# Designing a minibinder against COQ7

The starting design was a helical minibinder of 76 residues, modelled against the ubiquinone biosynthesis protein COQ7 from Rhodospirillales. It lay across a largely helical surface, held mainly by its first and fourth helices.

Target sequence: MINSYYPVWLIRDLRSDHAGEVGAVWIYRGILATSNDNLIRAFAQKHLETEKSHLREIEKILPANQQSRLLLFWKAAGFFTGLIPTLFSTDSTLYTIESVETFVDKHYRNQLTRLKPLTHFSKKLSYVYSILLKCQSDEIKHRDEATEQTKAVRGIVTSAWCSLVSFGSFAAVCLARRF

Starting binder sequence: NDPEDMSDDELEDYFLQLAADIFKEILEDAIASGEPSPADEEHMRKMIAILEGGRASLRNPANVAEYQRHVAAILA

Predicted structure:
Amino acid sequence: MINSYYPVWLIRDLRSDHAGEVGAVWIYRGILATSNDNLIRAFAQKHLETEKSHLREIEKILPANQQSRLLLFWKAAGFFTGLIPTLFSTDSTLYTIESVETFVDKHYRNQLTRLKPLTHFSKKLSYVYSILLKCQSDEIKHRDEATEQTKAVRGIVTSAWCSLVSFGSFAAVCLARRF
Amino acid sequence: NDPEDMSDDELEDYFLQLAADIFKEILEDAIASGEPSPADEEHMRKMIAILEGGRASLRNPANVAEYQRHVAAILA
Repeated sequence: MINSYYPVWLIRDLRSDHAGEVGAVWIYRGILATSNDNLIRAFAQKHLETEKSHLREIEKILPANQQSRLLLFWKAAGFFTGLIPTLFSTDSTLYTIESVETFVDKHYRNQLTRLKPLTHFSKKLSYVYSILLKCQSDEIKHRDEATEQTKAVRGIVTSAWCSLVSFGSFAAVCLARRF
Repeated sequence: NDPEDMSDDELEDYFLQLAADIFKEILEDAIASGEPSPADEEHMRKMIAILEGGRASLRNPANVAEYQRHVAAILA
């Protein structure tokens, strides 16, 4: 009935944000499935609930028919991104979270920068801006908490894994923006 | 049930079974190549069995700890 007044680039970015929050929920589900570290489990449980809250907020501003068609894939990719580092160590798990949250912060920052000038002309876009700002603020907090919990310097193998996760996150955003 | 119709909890069990199936394929390939010791093969089989127990199995901290011991033994 009522047409969306979003520019196409914003619809595509919101689609990727929605897919990213789905992926984040499943990253924490993967960690919780196989970690026996009490600190990591408490960390993951708290942040799982935050990511679910973000998902609900984004669903208020992105219609269901604009969501990614690949949500099952984002759930699977998230679950295994969370599960794999638990095979190796608590620090590998925390570095994985830090890498994902760093990418997500940058992705939200780019959107917020582009959106800010448009908020002067639309209360609807100002509302979208406030939601994305809250999501970004929470992701920065999650990243900083993961950084505080690490005890070891990142080794070459962990750095290679985190580079793979960062590249995968970039590729996923590119794909989720369109599908 | 199709995965797209599953609840999140059912889908997690589906993914855990998928992980178990992937490790089974890895084990079968390794056996065909003559690679694993009998001890490593046994650790792999026990790890796989715990994953196949799904969420119900892994909610027990003792089972998660056993899973982690088998993984550590394999990676040693």

Binder helix 1 covered the target's Trp26, Leu72, Ala76, Phe79 and Phe80, with acidic side chains pairing with target Arg29 and Lys75. Helix 4 rested against target Thr34, Asn36 and the stretch from Thr86 to Phe88.

All structures and effects on binding described here came from computation, not experiment. Each trial was built on the best design so far, the current lead, and compared with it. Substitutions always refer to the binder.

## Helices 2 to 4

Trial 1 made K46G in helix 2, where Lys46 had no lasting contact with the target. The variant was predicted to reduce affinity and was set aside. Gly46 made no contact either, so the interface offered no explanation, although glycine's flexibility may have destabilized the helix.

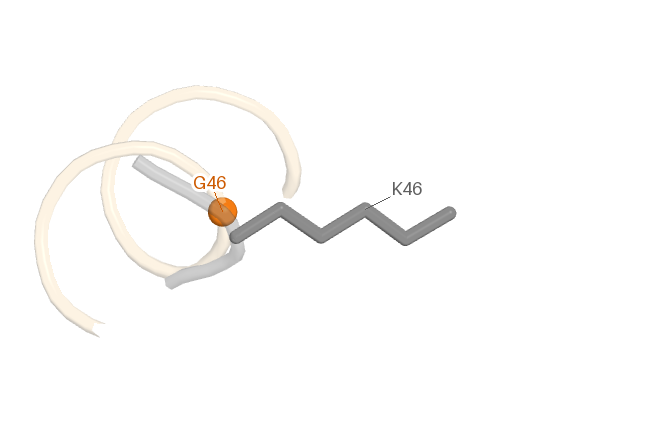
K46G, with no target residue near enough to draw; close-ups show the old side chain in gray, the new one in orange and target residues in blue. Only one of the repeated predictions is pictured each time, with dashes for its possible hydrogen bonds; the text counts only contacts that most of the models share.

Trial 2 made L58Q in helix 3, replacing a leucine that only grazed target Ala33. This made for a worse binder in the model. Gln58 held no contact, and the binder shifted: helix 1 gained packing, while helix 4 lost contacts with target Thr34 and Asn36. A nonpolar residue here may have helped to position the helices.

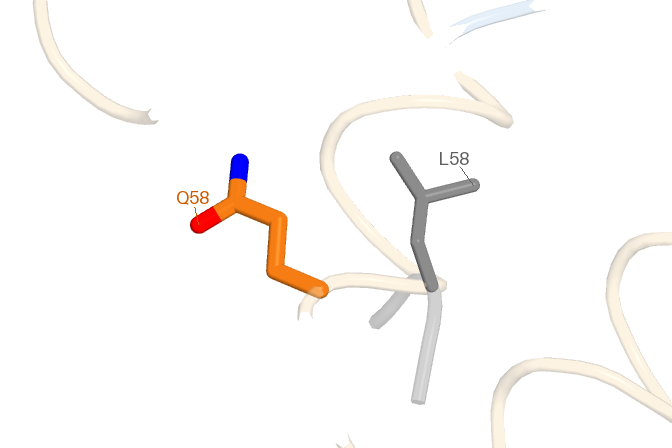
L58Q, with the old binder laid onto the new pose and no target residue near enough to draw.

Trial 3 made Q68H in helix 4. Gln68 had hydrogen-bonded to the backbone of target Thr34 and Thr86 and packed against target Asn36. The predicted effect on binding was negative. His68 kept none of these contacts, and in the shifted pose binder Val64, Val71 and Leu75 also lost their packing, despite gains along helix 1. The rigid imidazole ring probably could not reach the backbone groups that glutamine's flexible amide had bridged.

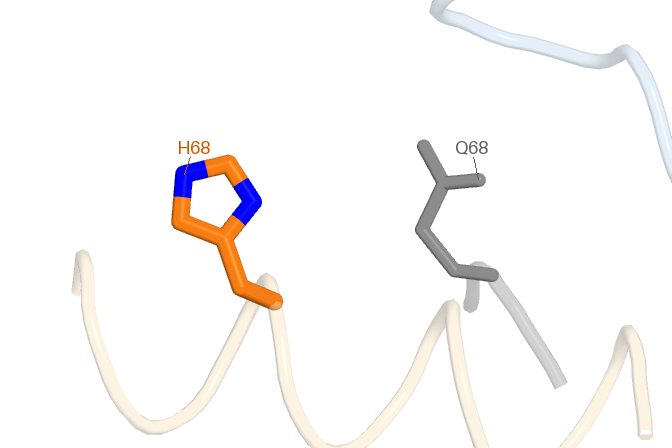
Q68H, with the old binder laid onto the new pose and no target residue near enough to draw.

## The face around target Trp26 and its surroundings

Trial 4 made L11Y in helix 1, where Leu11 had packed against target Trp26, Leu72 and Lys75. The substitution was predicted to enhance affinity, and the variant became the current lead. Tyr11 kept the contacts with Trp26 and Leu72, perhaps covering them better with its broad ring. Farther along, binder Phe23 gained target Ile84 and Leu87, and binder Gln68 gained target Phe88. Binder Pro3 lost its packing on target Leu72, and binder Tyr67 and Gln68 released target Thr34, so the benefit may have reflected the overall fit.

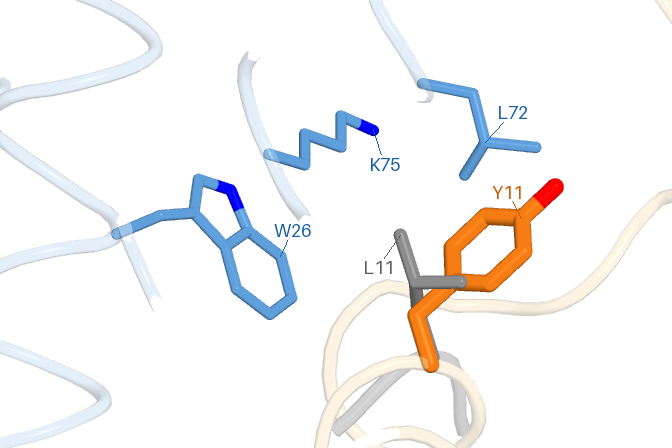
L11Y beside target Trp26, Leu72 and Lys75.

Trial 5 made E12D. Glu12 had lain against target Trp26 and Phe79 while forming a salt bridge with target Arg29. The result was a far worse binder by prediction. Asp12 kept the salt bridge and Phe79 but lost Trp26, and the bridge between binder Asp8 and target Lys75 disappeared. Charge alone was evidently insufficient; glutamate's extra methylene may have let both salt bridges form at once.

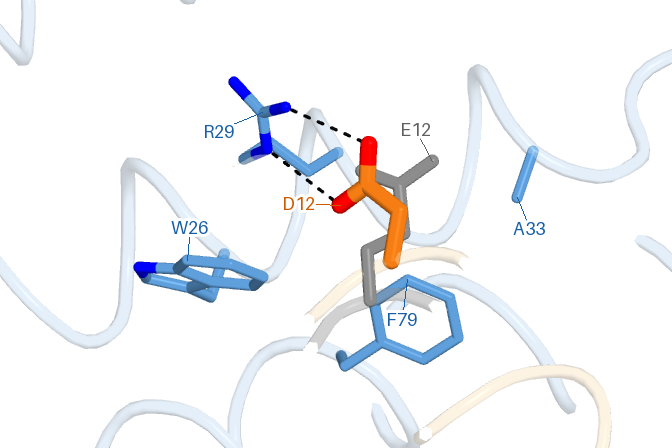
E12D beside target Trp26, Arg29, Ala33 and Phe79.

Trial 6 made R55P in helix 3. Arg55 had started near the like-charged target Arg29, but had no stable contact in the current lead. The computed effect was about neutral, and the substitution was not kept. Pro55 also stayed clear of the target. Binder Glu12 lost its packing on target Trp26, which suggested that this loss alone did not explain trial 5.

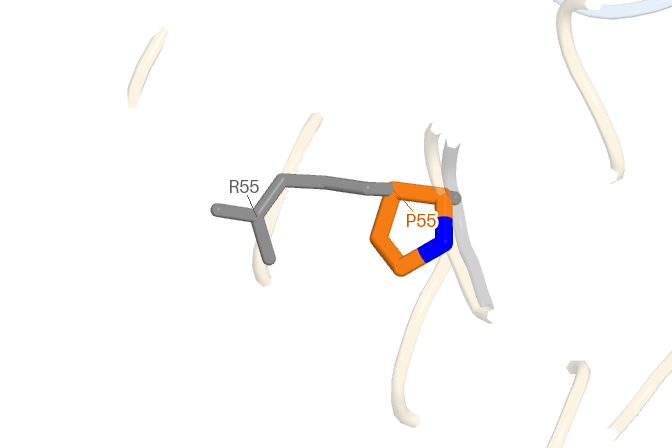
R55P, with no target residue near enough to draw.

Trial 7 made D8L, replacing the aspartate that packed against target Trp26 and paired with target Lys75. The model rated this a strongly affinity-reducing change. Leu8 still touched Trp26 but could not form a salt bridge. The binder shifted, losing contacts as far away as target Ile84, Phe88 and Ser89, so the charge pair may have helped to fix the whole pose.

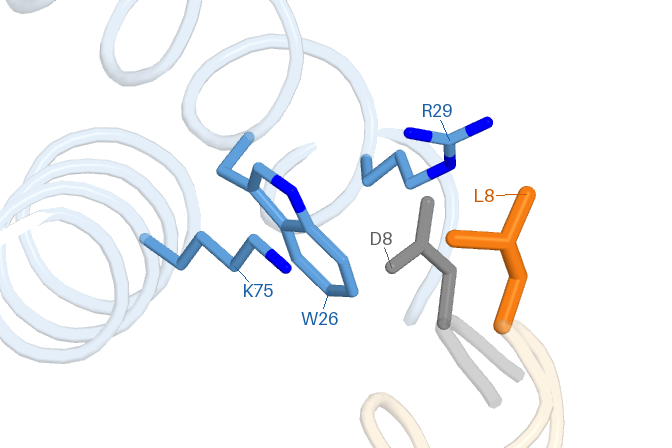
D8L beside target Trp26, Arg29 and Lys75.

Trial 8 made L16I, at a leucine resting on target Phe79. This made for a much poorer predicted binder. Ile16 still reached Phe79, and new contacts appeared elsewhere, but binder Asp8 lost target Lys75, Ala19 lost target Phe80, and Phe23 lost target Ile84. Isoleucine branches closer to the backbone than leucine does, which may have altered how helix 1 sat.

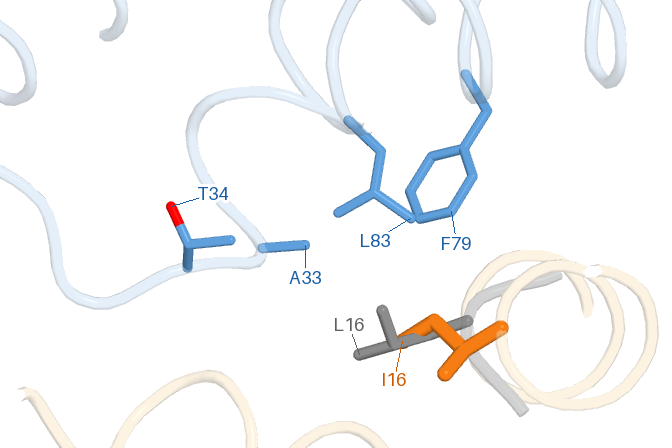
L16I beside target Ala33, Thr34, Phe79 and Leu83.

## The edges at target Lys75 and Asn36

Trial 9 combined D8E+A65H. Asp8 had contacted target Trp26 and Lys75, while Ala65 in helix 4 only brushed target Asn36. The predicted effect was strongly negative. No reliable pose emerged, so new contacts could not be assigned. Either the longer acid or the bulkier histidine could have been responsible.

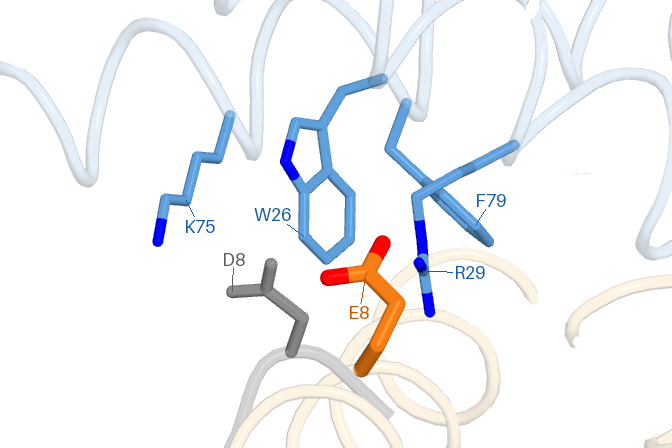
D8E, with the variant laid onto the earlier design's pose, beside target Trp26, Arg29, Lys75 and Phe79.

Trial 10 combined L58T+R59Q in helix 3. Leu58 had lightly touched target Ala33, Thr34 and Leu87, and Arg59 had grazed target Ala33. The pair was expected to reduce affinity greatly. Neither new residue held a contact. The binder moved, bringing its Met47 onto target Leu87 and Phe88, while its Phe23 and Tyr67 left Leu87 and its Gln68 lost the hydrogen bond to target Thr86. This resembled the shift after L58Q, though R59Q may have contributed.

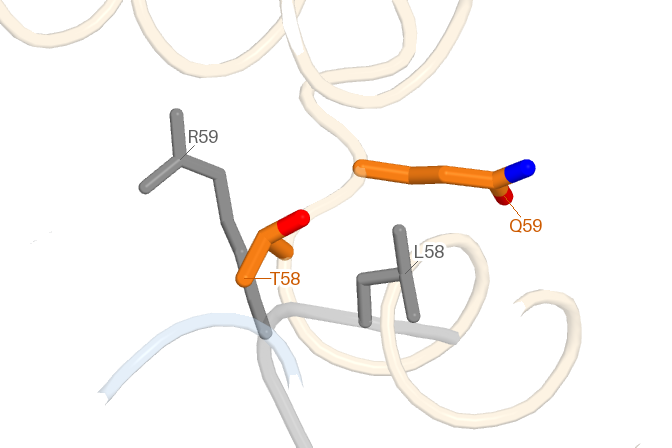
L58T+R59Q, with the old binder laid onto the new pose and no target residue near enough to draw.

Trial 11 combined D8Q+L58I, changing both the partner of target Trp26 and Lys75 and the leucine skimming target Ala33, Thr34 and Leu87. Together they made for a far worse binder in the calculation, which could not place the variant with confidence. Glutamine removed the charge and isoleucine changed the branching, but their effects could not be separated.

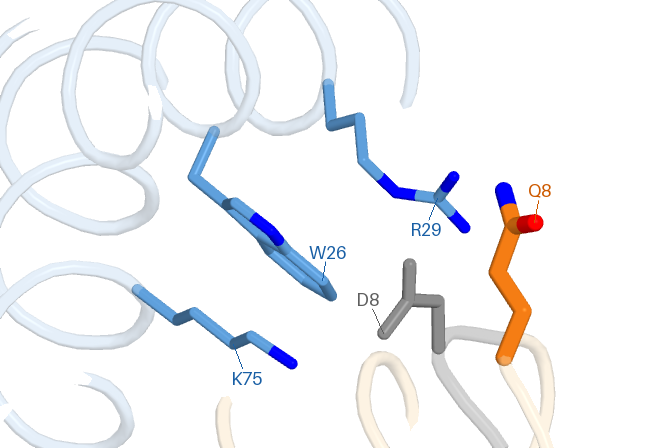
D8Q, with the variant laid onto the earlier design's pose, beside target Trp26, Arg29 and Lys75.

Trial 12 combined D8Y+P61H. Asp8 again had target Trp26 and Lys75 as partners, and Pro61 in helix 4 packed against target Asn36. The modelled effect on binding was severely negative, and the pose was too uncertain to read. Every replacement of Asp8 had fared badly, consistent with a need for a short acid, but only D8L had tested that position alone.

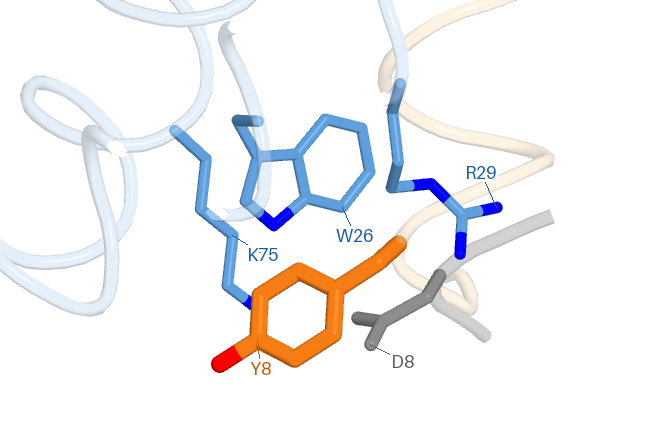
D8Y, with the variant laid onto the earlier design's pose, beside target Trp26, Arg29 and Lys75.

Trial 13 made P61L alone, replacing the proline against target Asn36. This was predicted to lower affinity sharply. Leu61 found no steady partner, and binder Gln68 lost its hydrogen bond to target Thr86 along with its packing on target Phe88 and Ser89. Proline's constrained backbone may have set the start of helix 4 and so aimed Gln68 at the target.

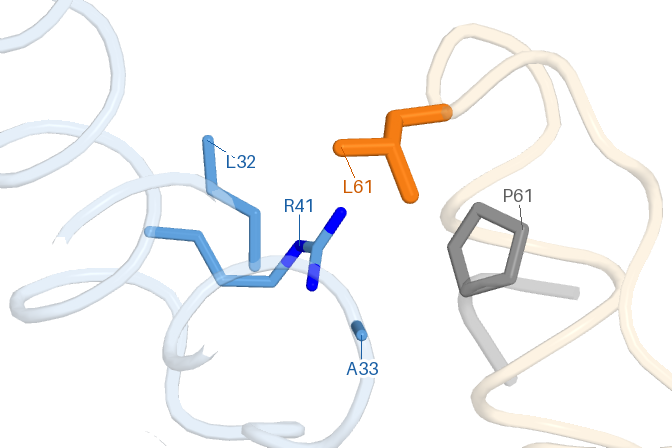
P61L, with the old binder laid onto the new pose, beside target Leu32, Ala33 and Arg41.

## Helix 1 along target Phe79 and Phe80

Trial 14 made I22T, at an isoleucine with no persistent target contact. This left an essentially unchanged binder by prediction, and it was not adopted. Thr22 made no contact either, which probably explained why a smaller, more polar residue was tolerated.

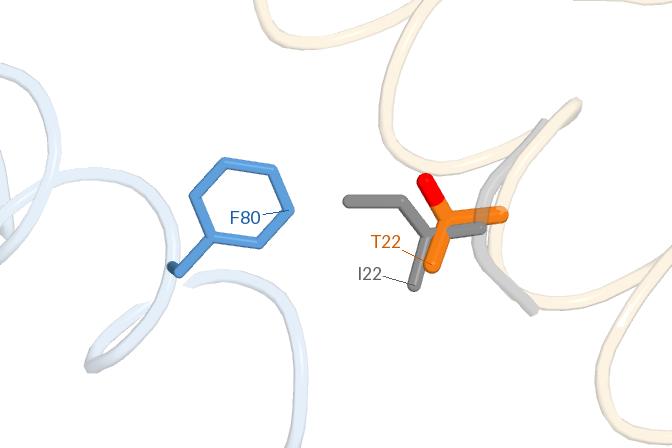
I22T near target Phe80.

Trial 15 combined F15L+K46G. Phe15 had packed against target Trp26, Lys75, Ala76 and Phe79, while Lys46 remained away from the interface. The computed effect was positive, and the variant became the current lead. Leu15 exchanged Lys75 for target Phe80, and Gly46 made no contact. Binder Tyr11 now packed against Lys75 and hydrogen-bonded to the backbone of target Leu72, while binder Phe23 gained Phe80. The smaller leucine plausibly made room for the tyrosine. K46G had been unfavorable in the starting design, but neither substitution was tested alone on this background, so the gain belonged to the pair.

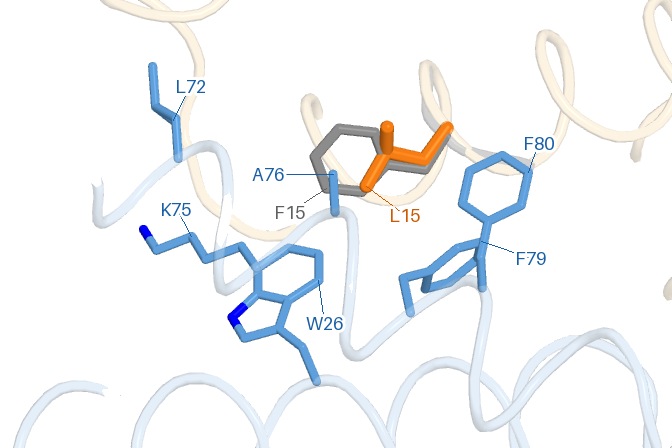
F15L beside target Trp26, Leu72, Lys75, Ala76, Phe79 and Phe80.

Trial 16 made E12R, reversing the charge of the glutamate that touched target Trp26 and Phe79 and paired with target Arg29. The variant was predicted to lose a great deal of affinity. Arg12 preserved the packing on both rings but not the salt bridge, and binder Leu16 lost target Leu83. Taken with E12D, this suggested that the position needed both length and negative charge.

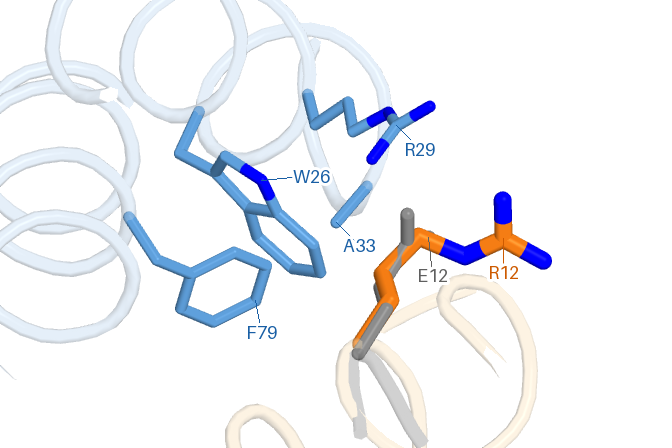
E12R beside target Trp26, Arg29, Ala33 and Phe79.

Trial 17 combined P3I+L15Y. Pro3, in the binder's opening loop, had only glanced off target Leu72, while Leu15 packed against target Trp26, Ala76, Phe79 and Phe80. The pair made for a worse binder in the model and was dropped. Ile3 held no contact. Tyr15 left Phe80 and took over the Lys75 packing and the Leu72 backbone hydrogen bond from binder Tyr11, and binder Phe23 also lost Phe80. The tyrosines may have competed for one niche, although a cost from P3I could not be excluded.

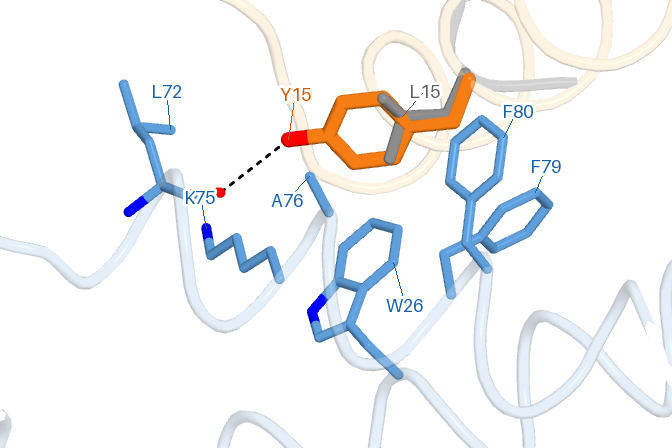
L15Y beside target Trp26, Leu72, Lys75, Ala76, Phe79 and Phe80.

## The whole interface

The best design came from trial 15 and carried L11Y+F15L+K46G. It was predicted to bind far better than the starting design, with a confidently modelled interface.

Final binder sequence: NDPEDMSDDEYEDYLLQLAADIFKEILEDAIASGEPSPADEEHMRGMIAILEGGRASLRNPANVAEYQRHVAAILA

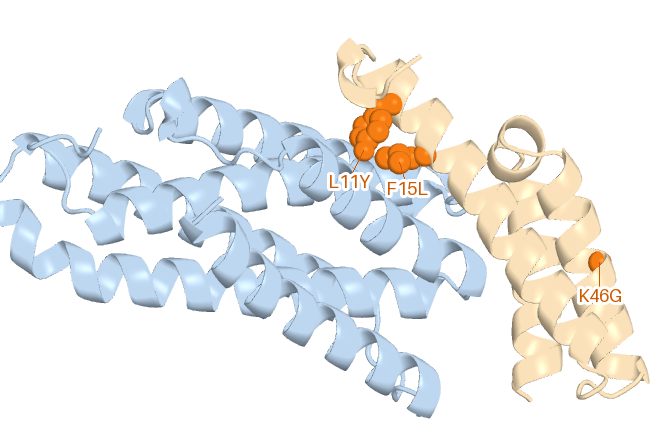
The final complex, with the target in pale blue, the binder in pale orange and the side chains that differ from the start as orange spheres.

On helix 1, the predictions favored a nonpolar strip flanked by acids. Binder Asp8 paired with target Lys75 and Glu12 with target Arg29, which binder Asp9 also engaged. Tyrosine suited position 11, against target Trp26, Leu72 and Lys75, with leucine beside it at 15 in the best combination. Binder Leu16, Ala19 and Phe23 extended the strip across target Phe79, Phe80, Leu83, Ile84 and Leu87.

On helix 4, they favored proline at 61 against target Asn36 and glutamine at 68 to bond with the backbone of target Thr86. Binder Val64, Tyr67, Val71 and Leu75 supplied the surrounding packing, and Leu58 in helix 3 appeared worth keeping despite its light contact.

The predictions argued against removing the charge at binder position 8, shortening the acid or reversing its charge at 12, branching near the backbone at 16, placing a polar residue at 58, and, more tentatively, crowding Tyr11 with a second aromatic ring at 15.